# Reshaping a minibinder for a bacterial PTS EIIB protein

The starting design is a 65-residue minibinder with two helices, and it has no well-defined predicted position on its target, a bacterial PTS EIIB type-3 domain-containing protein.

Target sequence: MRILFIMDITKEVGWYARIYYELADLKKEVEEYFSRSYNVSTDPTKVALADLVVLPEIVEPFFQEKKNKHVLVVPTTFFLTKDFDQIKKLIDLQTNDIS

Starting design: SEEDEEEEIERLFRYLMRSAPREFREILARHGGRLSPGEIAKILRLFRAMAMSAIRYAAERRRNA

Modelled complex:
């Protein structure tokens, strides 16, 4: 199961990622936590490879490739407070439905 | 220019924050009593970063459509 977390959906170089170091750190923490259970990425250019796309609610209205993918929308606050156990519960439920 | 694009994105961010305050309300309701001012500021910076990324993506898609 390949899971893509899209918290930063531009594929530009990390020009503004230097301005938002907290987001870059969050992406690393997400990869570290969820790699223990799933094949994960936070690179938005890998949508074609993903079996499930996980989005914070703030991102969801701007993500346009939903038609071809399973998409799980998660309250933005779970990412902001790093409540990864709650996010994992939602992912585990969704992956059971896909399989 | 990049400066003009950054100004447009900042304006779109301010508009989004006025129009969709639910995430802010949820943060304050769930965590405001447990978090230091520094932790709250970090959460708001993360929220801003996610919103700015999404707005820039939509602007790029609009230009390329």
């Amino acid at each position: 199961m390949r899971i893509l977390f899209i918290m930063d959906i531009t594929k530009e170089v990390g020009w503004y990622a230097r301005i938002y170091y907290e987001l870059a750190d969050l992406k690393k923490e997400v990869e570290e936590y969820f790699s223990r259970s799933y094949n994960v990425s936070t690179d938005p250019t890998k949508v074609a490879l993903a079996d499930l796309v996980v989005l914070p609610e703030i991102v969801e209205p701007f993500f346009q490739e939903k038609k071809n993918k399973h998409v799980l929308v998660v309250p933005t606050t779970f990412f902001l407070t790093k409540d990864f156990d709650q996010i994992k519960k939602l992912i585990d439920l969704q992956t059971n439905d896909i399989s | 220019s990049e400066e003009d694009e950054e100004e447009e994105i900042e304006r779109l961010f301010r508009y989004l924050m006025r129009s969709a305050p639910r995430e802010f309300r949820e943060i304050l309701a769930r965590h405001g009593g447990r978090l230091s001012p520094g932790e709250i500021a970090k959460i708001l910076r993360l929220f801003r970063a996610m919103a700015m990324s999404a707005i820039r993506y939509a602007a790029e898609r609009r230009r390329n459509a």

Every structure and binding outcome here is computed, not measured. Each variant is built on the working design, the best so far, and compared with it. All mutations are in the binder.

## R to N at position 22, S to W at position 53, E to Y at position 60

What comes of removing two charges and adding two aromatic rings?

Prediction: The variant binds more weakly. Neither it nor the starting design has a reliable pose, so contacts cannot explain why.

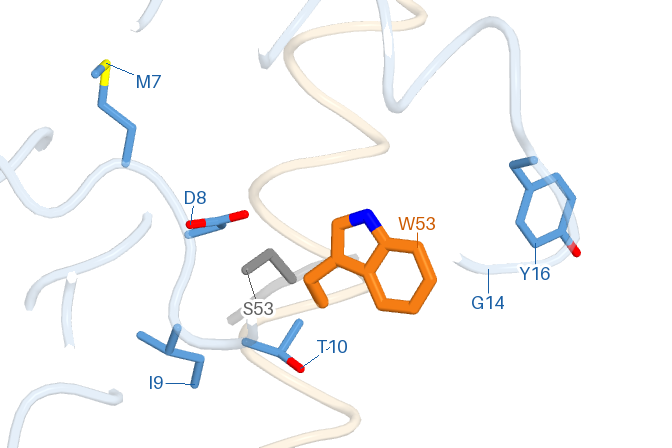
S to W at position 53 near target D8, I9 and T10, with the old side chain gray, the new one orange and target residues blue. Throughout, dashed lines are the polar contacts of just the one model drawn; some don't hold up in repeat predictions, and the text doesn't count them.

## L to I at position 46

Does moving a side-chain branch in the second helix matter?

Prediction: Binding is essentially unchanged. The residues match in size and are both hydrophobic, and the pose stays uncertain.

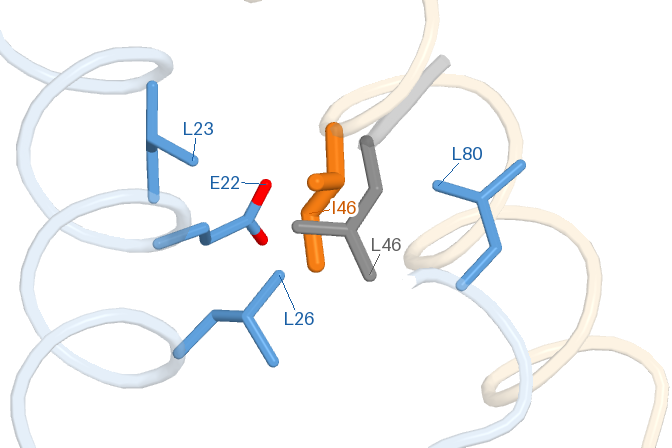
L to I at position 46, with target E22, L23, L26 and L80.

## M to L at position 50, A to F at position 51

How does the second helix take a branched side chain beside a new ring?

Prediction: The modelled interaction gets weaker. With no dependable pose, neither mutation can be singled out.

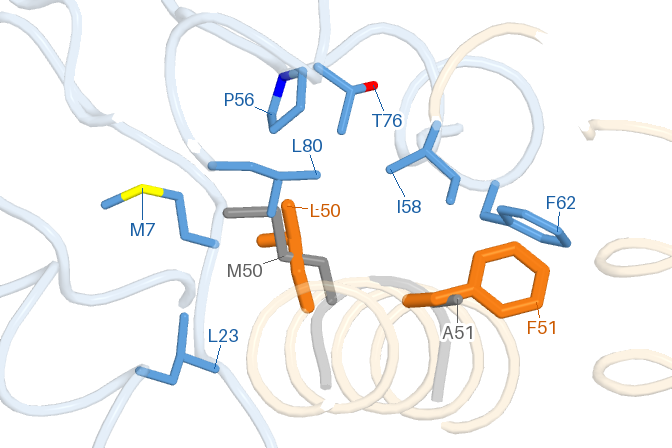
M to L at position 50 and A to F at position 51, with target M7, L23, I58 and F62.

## E to M at position 23, A to K at position 49, A to S at position 51

What if the first helix loses an acid while the second becomes more polar?

Prediction: Binding is less likely, by the model. The binder's placement remains unresolved.

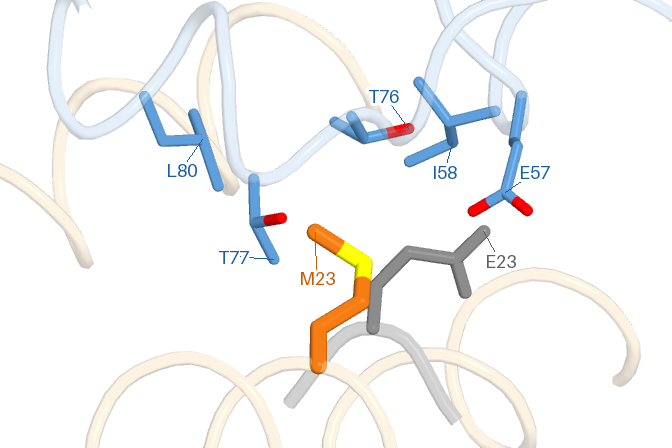
E to M at position 23, with target I58, T76, T77 and L80.

## R to H at position 30, L to V at position 46, S to Q at position 53

What follows from shortening two side chains and lengthening a third?

Prediction: The effect is negative, again with no trustworthy contacts to interpret.

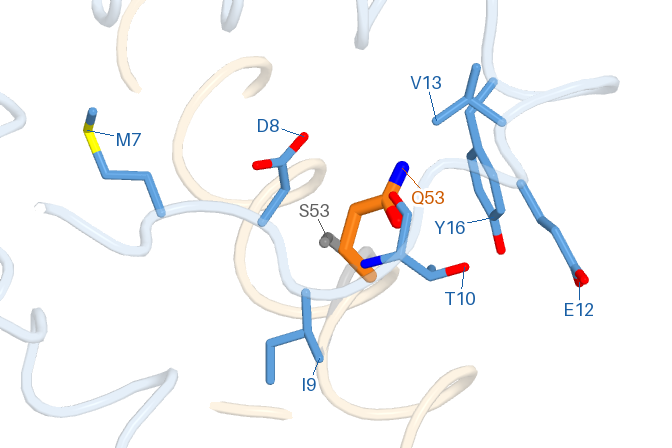
S to Q at position 53, with target D8, I9 and T10.

## E to Y at position 23, F to D at position 47, A to F at position 49

How does the binder fare when two rings arrive and another gives way to an acid?

Prediction: Binding is weaker. The pose is still unsettled, and the starting design remains the working design.

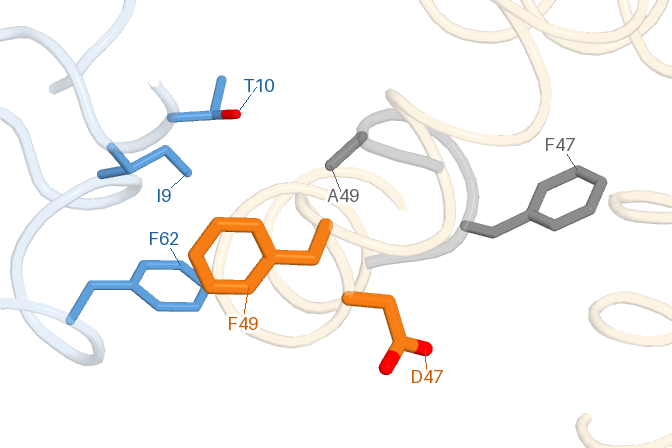
A to F at position 49 and F to D at position 47 near target I9, T10 and F62, with the old binder overlaid on the new pose.

## E to I at position 23, Y to A at position 57

What happens when an acid turns hydrophobic and a large ring is trimmed away?

Prediction: The variant binds more tightly, and a well-defined pose appears. Binder I23, in the first helix, rests against target T76 and T77, while binder A57, in the second, meets target I9.

Isoleucine may suit the threonines' methyl groups, and alanine may let the helix approach the target's loop, but their contributions cannot be separated. Both mutations are carried forward.

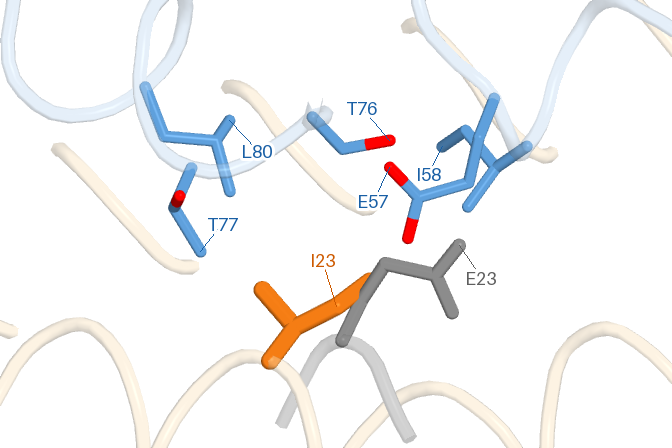
E to I at position 23, with target T76, T77 and L80.

## A to L at position 54

Is there room for a larger hydrophobic side chain on the second helix?

Prediction: The modelled interaction gets stronger. Binder A54 touches only target F62, whereas L54 also reaches I58 and V59, plausibly filling spare space in a nonpolar patch.

Elsewhere, binder L16 gains target I58 and binder M52 gains target Y20, while binder A49, M50 and S53 lose target L23, L80 and D8, respectively. L54 joins the working design.

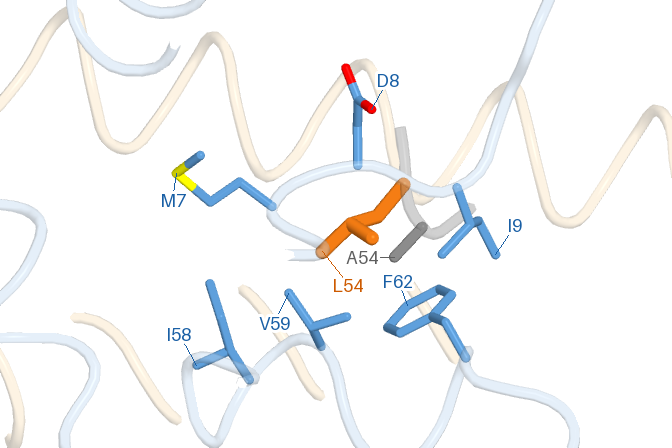
A to L at position 54, with target I58, V59 and F62.

## L to M at position 46, L to M at position 54

Can flexible methionines stand in for two interface leucines?

Prediction: The variant binds more weakly. Binder M46 keeps target E22, L26 and L80 but loses L23, and binder M54 keeps the leucine's partners.

The contacts shed by binder A49, M50 and S53 return, but target F62 loses its packing with binder L16 and its backbone hydrogen bond with binder R61. Those losses, or the cost of ordering flexible chains, may explain why the leucines stay.

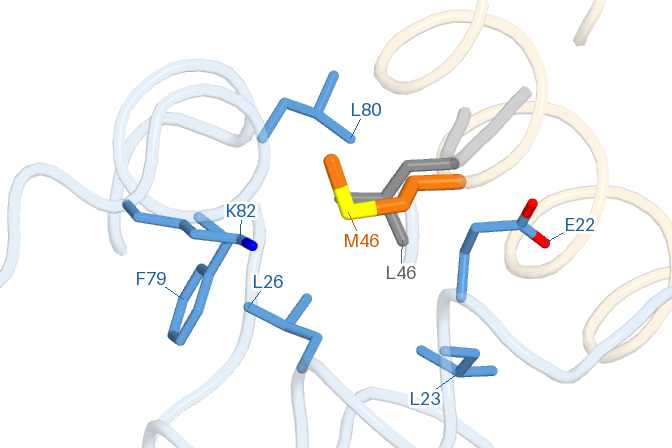
L to M at position 46, with target E22, L23, L26 and L80.

## M to Y at position 50

What does an aromatic ring do in the middle of the interface?

Prediction: Binding is much weaker. Binder M50 contacts target M7 and I58, and Y50 adds L23, L26, P56, V59 and L80. Yet binder L16, A58 and R61 all lose contact with target F62.

The rigid ring and its hydroxyl may fit this nonpolar pocket poorly and disturb the packing farther along. Touching more residues need not mean fitting better, and M50 stays.

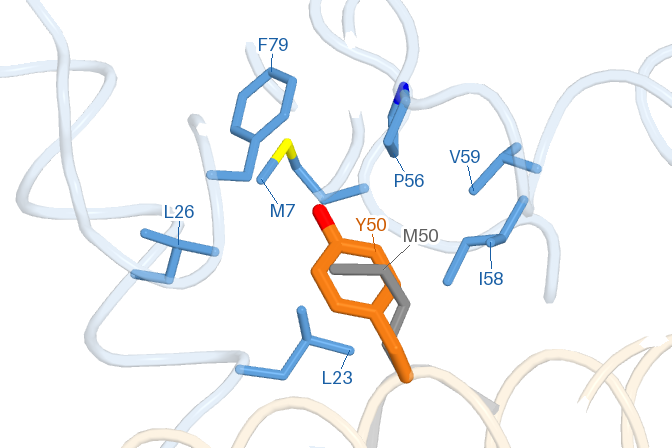
M to Y at position 50, with target M7, L23, P56 and I58.

## L to Y at position 12, M to A at position 52

What results from adding a ring to the first helix and trimming the second?

Prediction: The effect is positive. Binder Y12 lies against target F62, as L12 did, now pairing two aromatic rings. Binder M52 packed against target Y20, whereas A52 only grazes W15 and Y20. Binder M50 also gains target P56.

The ring pairing or the reduced bulk could be responsible, and both mutations are kept.

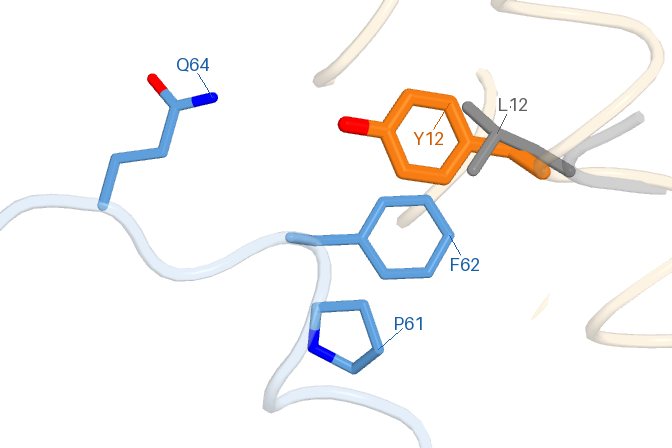
L to Y at position 12, with target P61, F62 and Q64.

## E to R at position 7, F to R at position 13, L to I at position 46

How do two first-helix arginines combine with an isoleucine at the interface?

Prediction: Binding is stronger. Binder positions 7 and 13 have no lasting target contact before or after. Binder I46 retains target E22 and L80 but gives up L23 and L26.

Binder K42 now meets target E22, binder M50 reaches target L23, and binder S53 hydrogen-bonds to the backbone of target I9. Binder E60 loses its hold on target T10 and E12. This repacking may help, though no single mutation can take the credit. All three carry forward.

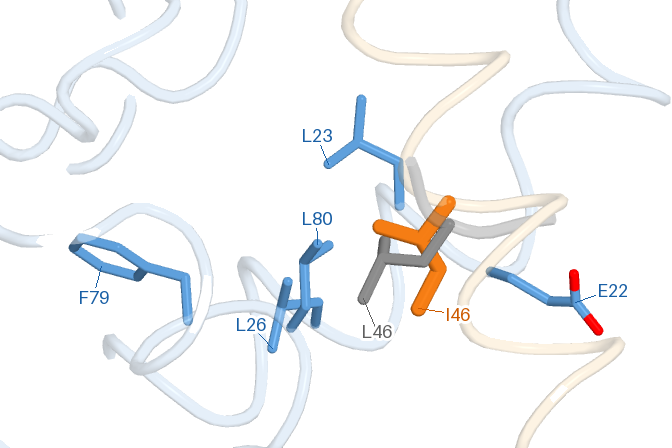
L to I at position 46, with target E22, L23, L26 and L80.

## I to L at position 9, E to A at position 10, P to V at position 21

Do first-helix positions away from the target matter?

Prediction: The variant is more likely to bind, by the model. None of these positions holds a steady target contact in either design, though binder I46 picks up target L23. Leucine and alanine favor helices, and replacing proline restores a backbone NH, so the benefit may lie in the binder's own fold. This becomes the working design.

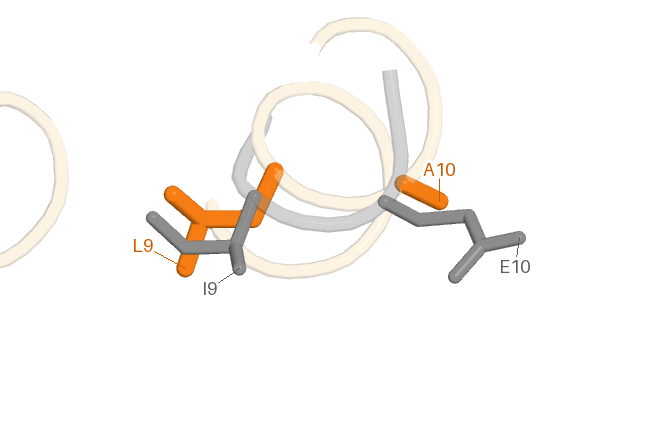
I to L at position 9 and E to A at position 10, with no target residue near enough to draw.

## R to Y at position 63, N to S at position 64

Is the tip of the second helix sensitive to mutation?

Prediction: The modelled interaction stays about level. Neither the old nor the new residues engage the target consistently, so the working design is unchanged.

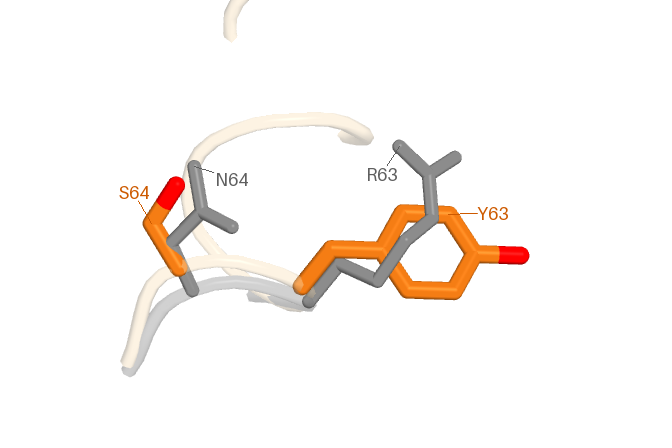
R to Y at position 63 and N to S at position 64, with no target residue in drawing range.

## Y to A at position 15

What happens when this first-helix ring is cut back to a methyl group?

Prediction: The variant binds far more weakly. Binder Y15 packs against target I58, P61 and F62 and hydrogen-bonds to the backbone of target E57. A15 keeps none of this, and binder I46 also loses target L23. Tyrosine appears to be an anchor, offering a broad nonpolar face and a polar tip, and it stays.

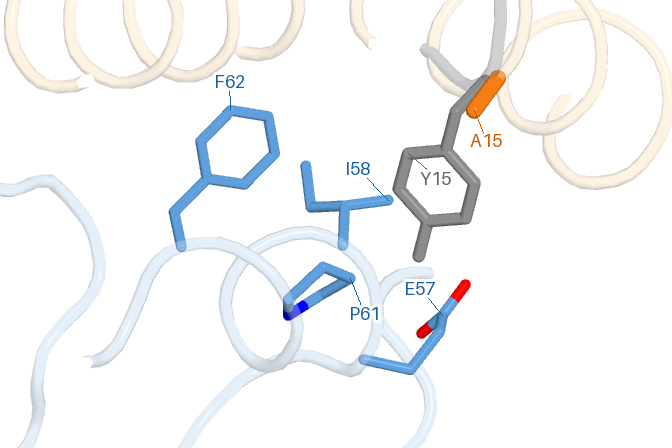
Y to A at position 15, with target E57, I58, P61 and F62.

## R to S at position 30, I to F at position 46, E to S at position 60

How does a ring at position 46 fare alongside two small serines?

Prediction: The effect is strongly negative. Binder F46 abandons target E22, L23 and L80 for R18. The serines lose only the faint contacts of binder R30 with target F78 and binder E60 with target T10.

Target E22 loses its salt bridge to binder R45 and its packing with binder K42, which also leaves its like-charged neighbor, target K82. The ring may be too bulky for the site, though it is not tested alone. The variant is dropped.

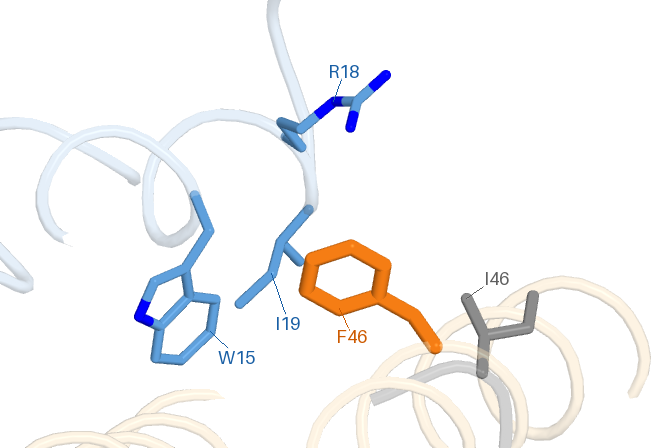
I to F at position 46 near target W15, R18 and I19, with the old binder overlaid on the new pose.

## What this target wants from a binder

The best design is the one that gains L9, A10 and V21 on top of the earlier retained mutations. It has a well-defined modelled interface and is predicted to bind far more tightly than the start.

Final design: SEEDEERELARYRRYLMRSAVRIFREILARHGGRLSPGEIAKILRIFRAMAASLIRAAAERRRNA

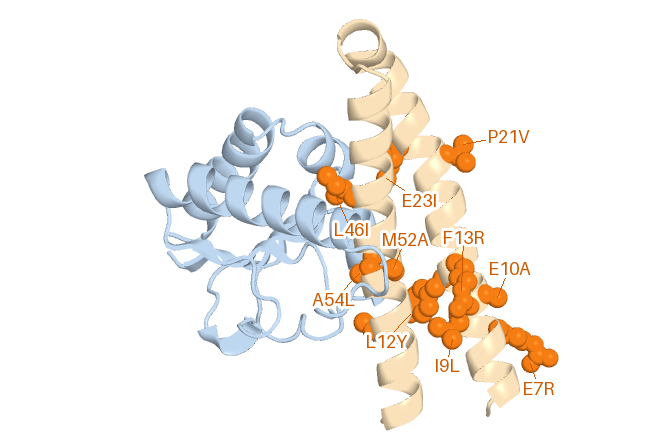
The final complex, with the target pale blue, the binder pale orange and mutated side chains as orange spheres.

The predictions favor close coverage of the target's I58, V59, P61 and F62 patch. Single mutations support tyrosine at binder position 15 and leucine at 54, with binder Y12 and L16 adding packing against target F62.

Nearby, they favor flexible methionine at binder position 50, facing target M7, L23, P56 and I58. Less directly, they support a branched aliphatic residue at 46, against target L23 and L80, isoleucine at 23, against target T76 and T77, and small alanine at 57, beside target I9.

Polar contacts border this core. Binder R22, R45 and R56 form salt bridges with target E57, E22 and E12, respectively, while binder S53 and R61 hydrogen-bond to the target's backbone. None is tested in isolation.

The predictions argue against stripping the ring from binder position 15, putting tyrosine at 50 and, more tentatively, using phenylalanine at 46 or methionine at both 46 and 54.